# Designing a minibinder against argininosuccinate lyase

The target is argininosuccinate lyase from Hyphomicrobiales.

Target sequence: MQGFLGRLFATKRIAVPLSKPATVLKCALLGALAFVPLSTQAAFADKYPEKPIKIVVPFPAGGPTDVAARLIAQALSTRIGGTVVVENVGGAGGRIGAKAVAHAAPDGYTLLLGGTNVNALVGALYKNPGFDPIKSFAPVATICTDSMAMVITPRLPAKTFPEFVDYARKNPGKLQFGAPPGIYTHIVGEFVKIKTGTDLLFIPYKGGSPAISDALGGHIEVVFNNKSTLLNLIKDDQLRALAVTSAARWPELPEIPTLKELGLEGFPTEILFGLLAPAGTPAEIVEKLNHAVNDGLKSDEVRASVAKLGMEVKSGSVKDFDDALGEQVTAWTNIVNTAGIKVE

Starting binder: MEELLIIDSEEKLLNLLEKLIKTGLMEDFIEVGSPEDRKVLREYHGEKGGNIEKILEYFRKNPDETFVMLYLFFKKMGYENVRIESDEEE

Backbone model:
């Protein structure tokens, strides 16, 4: 069972709290005859929600998706008439959690905190991930957006993006950029490589934090990450900002241009965070959730919390979210195909 | 002080599968899978004597699906705060 065949649990495990109601497990394990078809659920379908709503975060606790999910879970709990809790279902760059929700009951009680990374980019990068990253879900609501800065080690003799491009072209294969595979920071980095003709070596990391640590230690030269992670490191000259991915410059870094200002267009400038339900979830549940999310996003407290994360609130209709995801799939698919990007 | 059931090895997965077969819950577990998972696993489960080794080999070849099915199964059985923990970060 060990060696290569033992890899099933090498990096992942499932943890099941044996809290109350442990009675349910005892009944289920002892009474296989207790299989009651959910056809008796008529008492539940009339009054949504009648039990806790679960938001699946497809990444470990503490990252940007998790923080956005916990913020909106609290805002929803005060507006939807029920308890909303977060469950972290990590692994495979978010595909395990996304797939779990895709196969969950379409009853409004299991939702995904997804968007750019686990829906749009999966749709662009994987031909057959075992579910459709778009059609397996009913979009519920956008919540917020994020953007990234491209930063380099200050030990390089480049201070601007054009100087860096010139330096990197003169040093093919010598400079490394680090990111977790298959998410925005990886693919936007590959986009920059292609558009600038630079031969940067991609180094896969298990997360954004290890890549930042290695850049700070001088082990790699280039990383992308968000404002909340990078702003103080940039202001303290520990990493040097060359560009931001957003449509407009960051107000905190007014001298740092956008990639668009630097002539790099045709890529999605926003990292979307939004709530999705399994496909087939009743439209009235989806709209109730959309209304509750959008109402929560009007709150000064929620807006301040989003801003503190370095993100921007993004409210809208179900259709707005569906359109935004579709547009991103198209744009990322074009980039992936043109650049020949492979993540598997 | 919550007590945790942790499945972090193939031995623990095998022990779970053996319990599911003995208690008649193996079909409930298979039902949470994708259509392809259900087709394959029902065939192996329906073999004379149940072919647990083929079932385990299927999971070895499909690690992501294994965790998806485990998560969905424990949720179906009424467990709360079920997590899949990974050495990946966002």
């Amino acid at each position: 069972m060990q060696g290569f065949l033992g890899r099933l649990f090498a990096t992942k495990r499932i943890a099941v709290p044996l809290s109350k109601p442990a009675t349910v497990l005892k009944c289920a394990l002892l009474g296989a005859l207790a299989f009651v078809p959910l056809s008796t659920q008529a008492a539940f379908a009339d009054k949504y929600p009648e039990k806790p709503i679960k938001i699946v975060v497809p990444f470990p606790a503490g990252g940007p998706t998790d923080v956005a999910a916990r913020l909106i879970a609290q805002a929803l709990s005060t507006r939807i008439g029920g308890t909303v809790v977060v469950e972290n279902v990590g692994g495979a760059g978010g595909r395990i959690g996304a797939k779990a929700v895709a196969h969950a009951a379409p009853d409004g009680y299991t939702l995904l905190l997804g968007g750019t990374n686990v829906n749009a980019l999966v749709g662009a990068l994987y031909k057959n991930p075992g579910f459709d990253p778009i059609k397996s879900f009913a979009p519920v609501a956008t919540i917020c957006t994020d953007s990234m800065a491209m930063v380099i080690t200050p030990r390089l003799p480049a201070k601007t993006f054009p100087e860096f491009v010139d330096y990197a072209r003169k040093n093919p294969g010598k400079l490394q950029f680090g990111a977790p595979p298959g998410i925005y920071t990886h693919i936007v980095g590959e986009f920059v490589k292609i558009k600038t003709g630079t031969d940067l070596l991609f180094i896969p990391y298990k997360g954004g934090s290890p890549a930042i640590s290695d850049a700070l230690g001088g082990h790699i030269e280039v990383v992308f990450n968000n404002k909340s992670t990078l702003l103080n490191l940039i202001k303290d000259d520990q990493l040097r900002a060359l560009a931001v991915t957003s449509a407009a410059r960051w107000p905190e870094l007014p001298e740092i241009p956008t990639l668009k200002e630097l002539g790099l267009e045709g890529f999605p400038t926003e990292i979307l965070f939004g709530l999705l339900a399994p496909a087939g979830t009743p439209a009235e549940i989806v709209e109730k959730l959309n209304h509750a999310v959008n109402d929560g996003l009007k709150s000064d407290e929620v807006r301040a919390s989003v801003a503190k994360l370095g993100m921007e609130v993004k409210s809208g209709s179900v259709k707005d979210f569906d359109d935004a995801l579709g547009e991103q799939v198209t744009a990322w698919t074009n980039i992936v195909n043109t650049a020949g990007i492979k993540v598997e | 002080m919550e007590e945790l059931l942790i499945i972090d090895s193939e031995e623990k997965l095998l022990n779970l599968l053996e319990k599911l077969i003995k208690t008649g819950l193996m079909e409930d577990f298979i039902e949470v899978g994708s259509p392809e998972d259900r087709k394959v696993l029902r065939e192996y489960h329906g073999e004379k004597g149940g072919n647990i080794e083929k079932i385990l080999e299927y999971f070895r070849k499909n690690p992501d699906e294994t965790f998806v099915m485990l998560y969905l199964f424990f949720k179906k059985m009424g467990y709360e705060n079920v997590r899949i923990e990974s050495d990946e970060e966002e």

All structures and outcomes described here are model predictions, not experimental results.

## E89D

Binder E89, in the C-terminal tail, forms a backbone-to-backbone hydrogen bond with target K206. Shortening it to aspartate is predicted to be neutral. D89 keeps the bond, which probably depends little on side-chain length. The starting design remains the current lead.

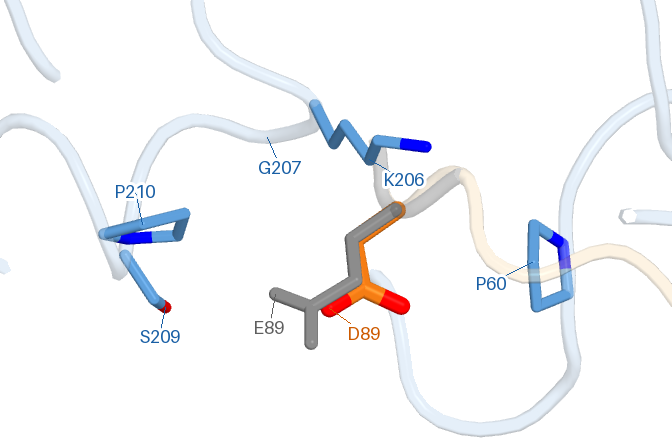
Binder E89D near target K206, with the old side chain gray, the new one orange and target residues blue. Throughout, dashed lines are the polar contacts of just the one model drawn; a bond that most other predictions lack is treated as absent in the text.

## L4E and E65D

L4, in the binder's first strand, rests against target P17, while helical E65 forms a salt bridge with target K99. Together, the mutations are predicted to boost binding, and this variant becomes the current lead. E4 touches both V16 and P17 of the target, and D65 preserves the bridge. The added strand contact may help, but neither mutation is tested alone.

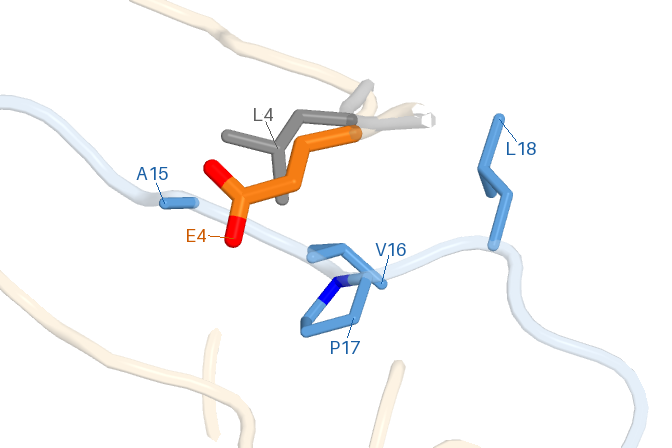
Binder L4E beside target V16 and P17.

## Y71D and E88D

Helical binder residue Y71 lies against target V56, V89 and A100 and hydrogen-bonds to target E87. In the tail, E88 touches target G91 and bonds to the backbone of target A92 and G93.

The modelled interface deteriorates sharply, leaving no reliable pose, and both mutations are dropped. Aspartate at 71 would put a charge on a nonpolar patch beside another acid, and at 88 it may fall short of the backbone. Either could be responsible.

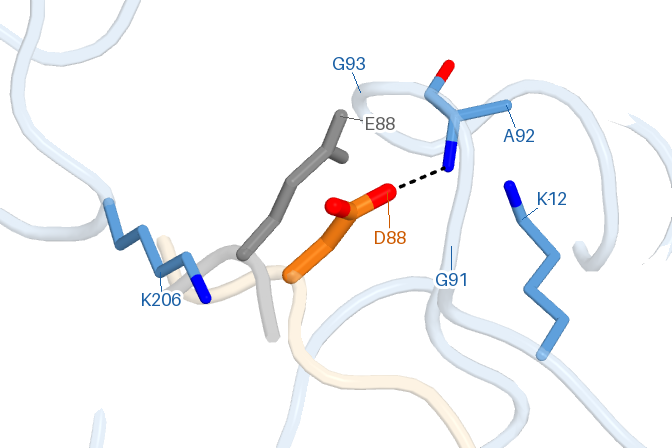
Binder E88D near target G91, A92 and G93.

## K76I

K76, on the same binder helix, has no persistent contact with the target. Isoleucine here is predicted to be very harmful, and the lysine stays. The model cannot place this variant with confidence. Contacts offer no explanation, though a β-branched residue might disturb the helix.

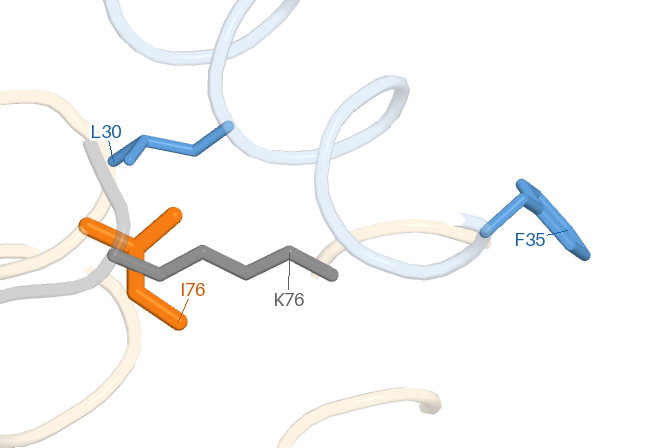
Binder K76I with target L30 and F35.

## K75S

Helical binder residue K75 forms a salt bridge with target E87 but also sits close to the positive charge of target K54. The serine variant is predicted to bind much more tightly and takes over as the current lead.

S75 hydrogen-bonds to target K54, as does the backbone of binder Y79. Replacing a likely repulsion with hydrogen bonds apparently outweighs losing the salt bridge.

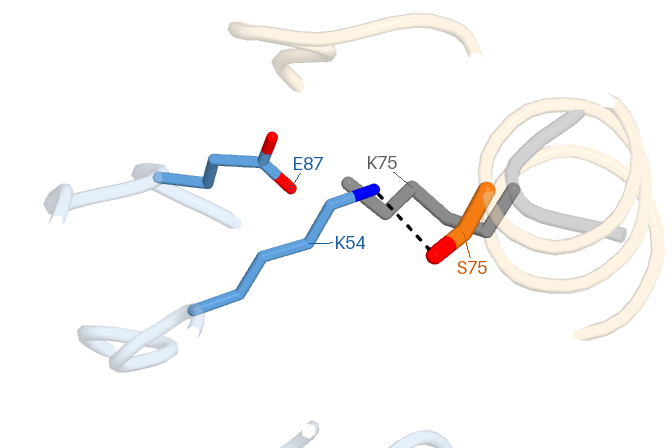
Binder K75S beside target K54 and E87.

## G78L and E85Q

Binder loop residue G78 makes a backbone hydrogen bond with target A22. E85, in the binder's second strand, meets target R13 through backbone pairing, packing and a salt bridge.

The pair is predicted to be strongly deleterious, with no dependable pose, and is discarded. Glutamine cannot form the salt bridge, and leucine may strain a turn suited to glycine, but the two effects cannot be separated.

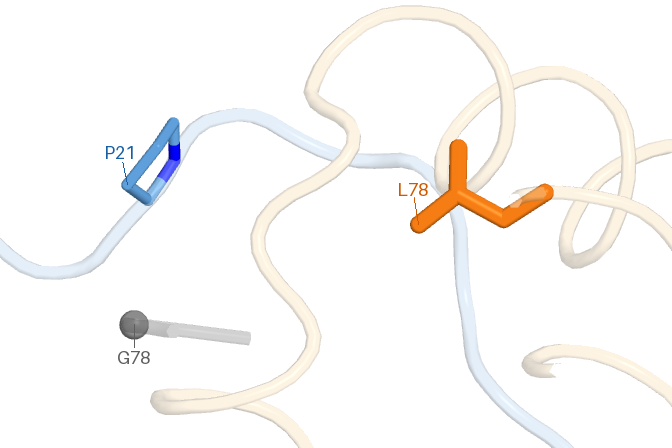
Binder G78L near target P21.

## E80T and N81G

In the same binder loop, E80 only grazes target P17, P52 and E87, while the backbone of N81 bonds to target E87. The modelled interface improves, so both mutations enter the current lead.

T80 remains peripheral and G81 keeps the backbone bond. Binder R83 gains contact with target A15, while binder F74 loses target I14. A more flexible loop, or one less acid near target E87, could account for the gain.

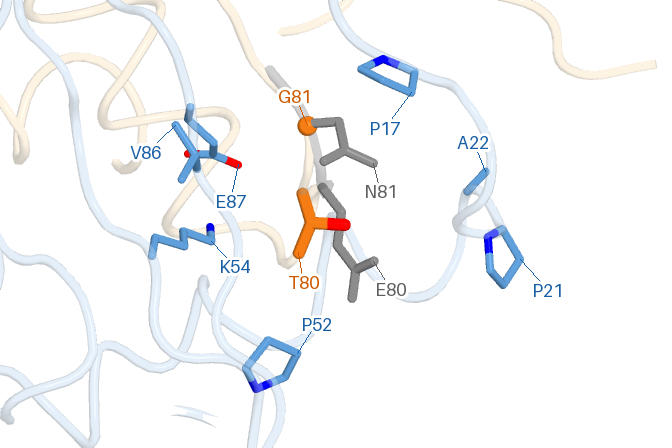
Binder E80T and N81G near target P17, P52, K54 and E87.

## D8E and D87E

Binder loop residue D8 leans on target R13. In the tail, D87 pairs with the backbone of target T11 and forms a salt bridge with target K206. Lengthening both acids is predicted to diminish binding severely, and neither change is kept.

Binder E8 merely brushes target F9, binder E87 has no lasting contact, and binder E4 and I6 each lose a contact too. Charge is unchanged, so reach probably matters at one or both sites.

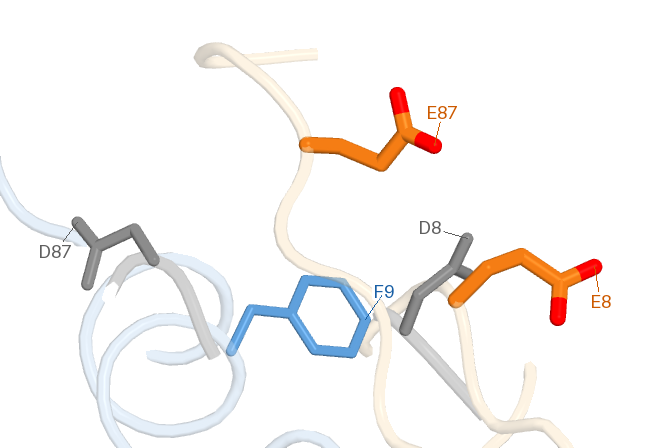
Binder D8E and D87E, shown with target F9.

## I6L and E89D

Binder strand residue I6 sits against target R13 and A15, and binder E89 has its backbone bond to target K206. This combination is predicted to be harmless but no better, leaving the current lead in place.

L6 covers the same residues, and D89 keeps its bond while adding target P60. Other small contacts come and go. Both substitutions seem conservative enough to preserve the fit.

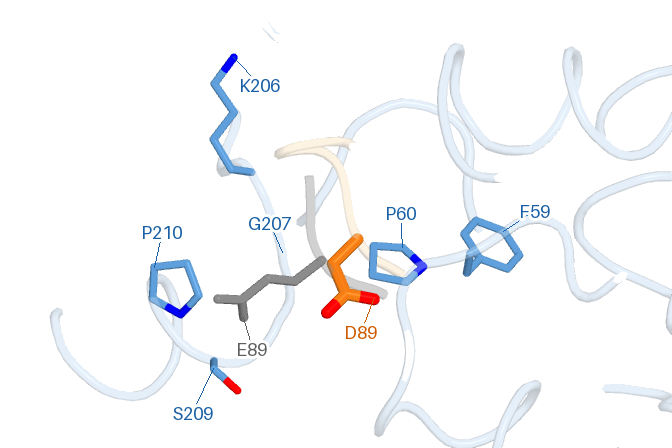
Binder E89D beside target P60 and K206.

## E90R

The binder's terminal E90 nestles against target F59, G63, P64 and T65, hydrogen-bonding to both the backbone and side chain of T65. With arginine, the binder is predicted to bind far more weakly, so glutamate is retained.

R90 abandons this site and only skims target K206 and G207, while binder D87 loses its bridge to K206. The site probably needs a hydrogen-bond acceptor, a role arginine's side chain cannot fill.

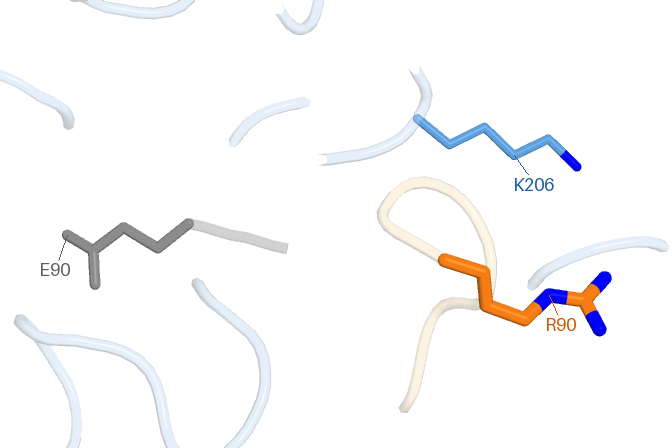
Binder E90R with target K206.

## T23Y and T80E

T23, in the binder's first helix, makes no regular target contact, and binder T80 lightly touches target P17, K54 and E87. The predicted effect is neutral, and the current lead stands.

Y23 stays off the interface, E80 meets target P52, and binder F74 regains target I14. Since restoring glutamate costs little here, the earlier gain may owe more to N81G, although T23Y clouds the comparison.

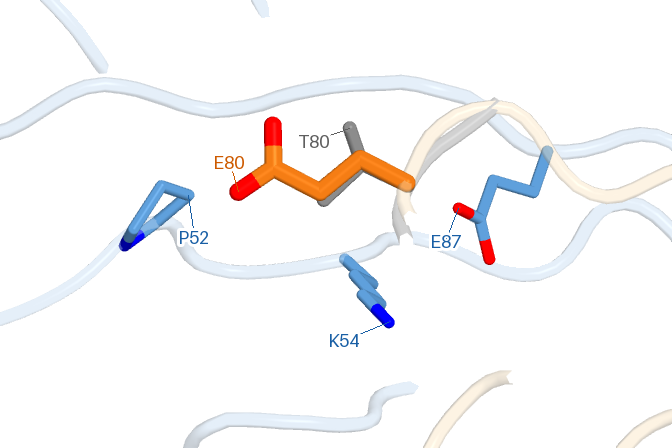
Binder T80E near target P52, K54 and E87.

## G81F and E90K

Binder G81 bonds through its backbone to target E87, and binder E90 occupies the site around target T65. Changing both is predicted to diminish binding drastically, and the variant is set aside.

No convincing pose emerges. Lysine repeats the charge reversal of E90R and could be enough by itself, so the cost of phenylalanine at 81 remains unknown.

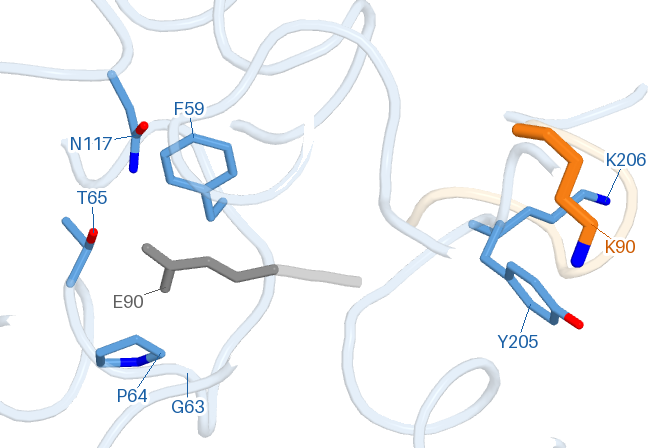
Binder E90K with target F59, G63, P64 and T65.

## F67Q

From the binder's interface helix, F67 contacts target F9, K12, R13 and I96. Glutamine is predicted to be harmful and is not adopted.

Q67 reaches only target K12 and I96, and binder E10 and S86 also lose contacts. The broad aromatic ring likely fills this junction better than a slimmer polar side chain can.

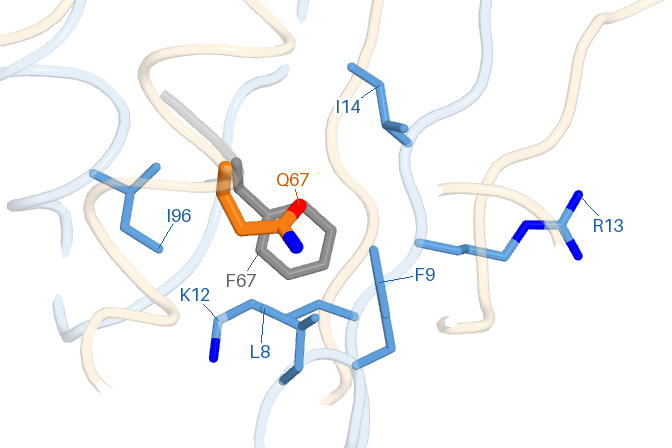
Binder F67Q among target F9, K12, R13 and I96.

## I84L

Binder strand residue I84 touches target I14 and V89 and makes backbone bonds with target N88 and G90. Leucine leaves predicted binding essentially unchanged, so the current lead keeps isoleucine.

L84 preserves these interactions and adds target R13 and I96, while binder F67 loses R13. The packing seems to be redistributed with little net benefit.

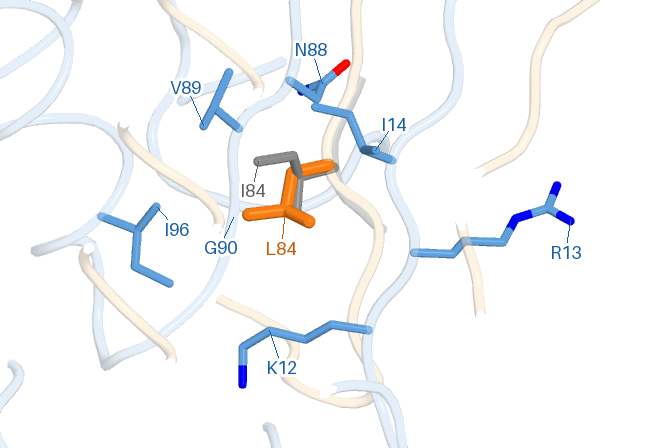
Binder I84L among target R13, I14, V89 and I96.

## R83K

Binder strand residue R83 lies against target A15 and pairs with its backbone. The swap to lysine is predicted to be neutral and is not carried forward. K83 keeps both interactions, suggesting that neither needs arginine's guanidinium group, although binder E4 and L5 each lose a contact.

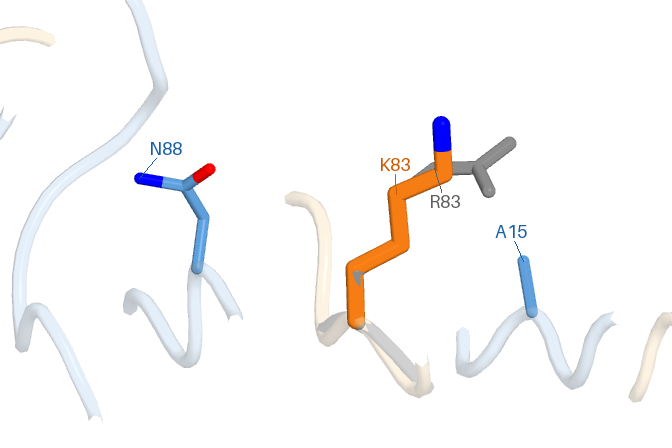
Binder R83K beside target A15 and N88.

## E2R and D8S

Near the binder's N-terminus, E2 makes only glancing contact with target P17 and S19, while binder D8 rests on target R13. The modelled interface deteriorates badly, and both mutations are rejected.

The model finds no trustworthy pose. Both variants that replace D8 fare poorly, hinting that aspartate suits this spot beside an arginine, but each carries a second mutation.

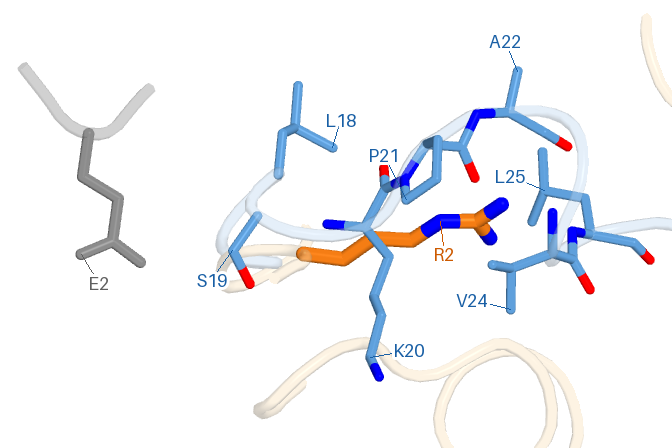
Binder E2R near target L18, S19 and K20.

## What this target wants from a binder

The best design carries L4E, E65D, K75S, E80T and N81G. It is predicted to bind much more tightly than the starting binder, with a confidently modelled interface.

Final binder: MEEELIIDSEEKLLNLLEKLIKTGLMEDFIEVGSPEDRKVLREYHGEKGGNIEKILEYFRKNPDDTFVMLYLFFSKMGYTGVRIESDEEE

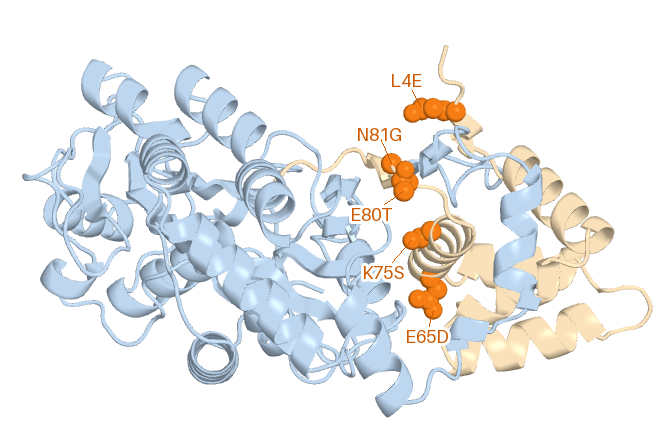
The final complex, with the target pale blue, the binder pale orange and side chains that differ from the start as orange spheres.

The predictions favor two binder strands that pair with the target's backbone, through L5 and I7 on one and residues 83 to 85 on the other. Conservative swaps are tolerated at 6, 83 and 84, and at 89 in the tail.

On the interface helix, they favor an aromatic at binder position 67, with V68, Y71 and L72 covering the surface around target V89, I96 and A100. Position 65 supplies an acid for target K99. The clearest single gain comes at 75, where a small, neutral hydrogen-bonding residue suits target K54. The following loop does well with glycine at 78 and 81.

The favored binder also keeps its C-terminal acids: E85 for target R13, D87 for target K206, E88 for the backbone of target A92 and G93, and E90 for target T65. Only E90 among these is tested alone.

The predictions argue against lysine at binder position 75, a positive charge at 90, glutamine at 67 and isoleucine at 76. Evidence from paired mutations also urges caution in replacing D8 or Y71, or changing the length of the acids at 87 and 88.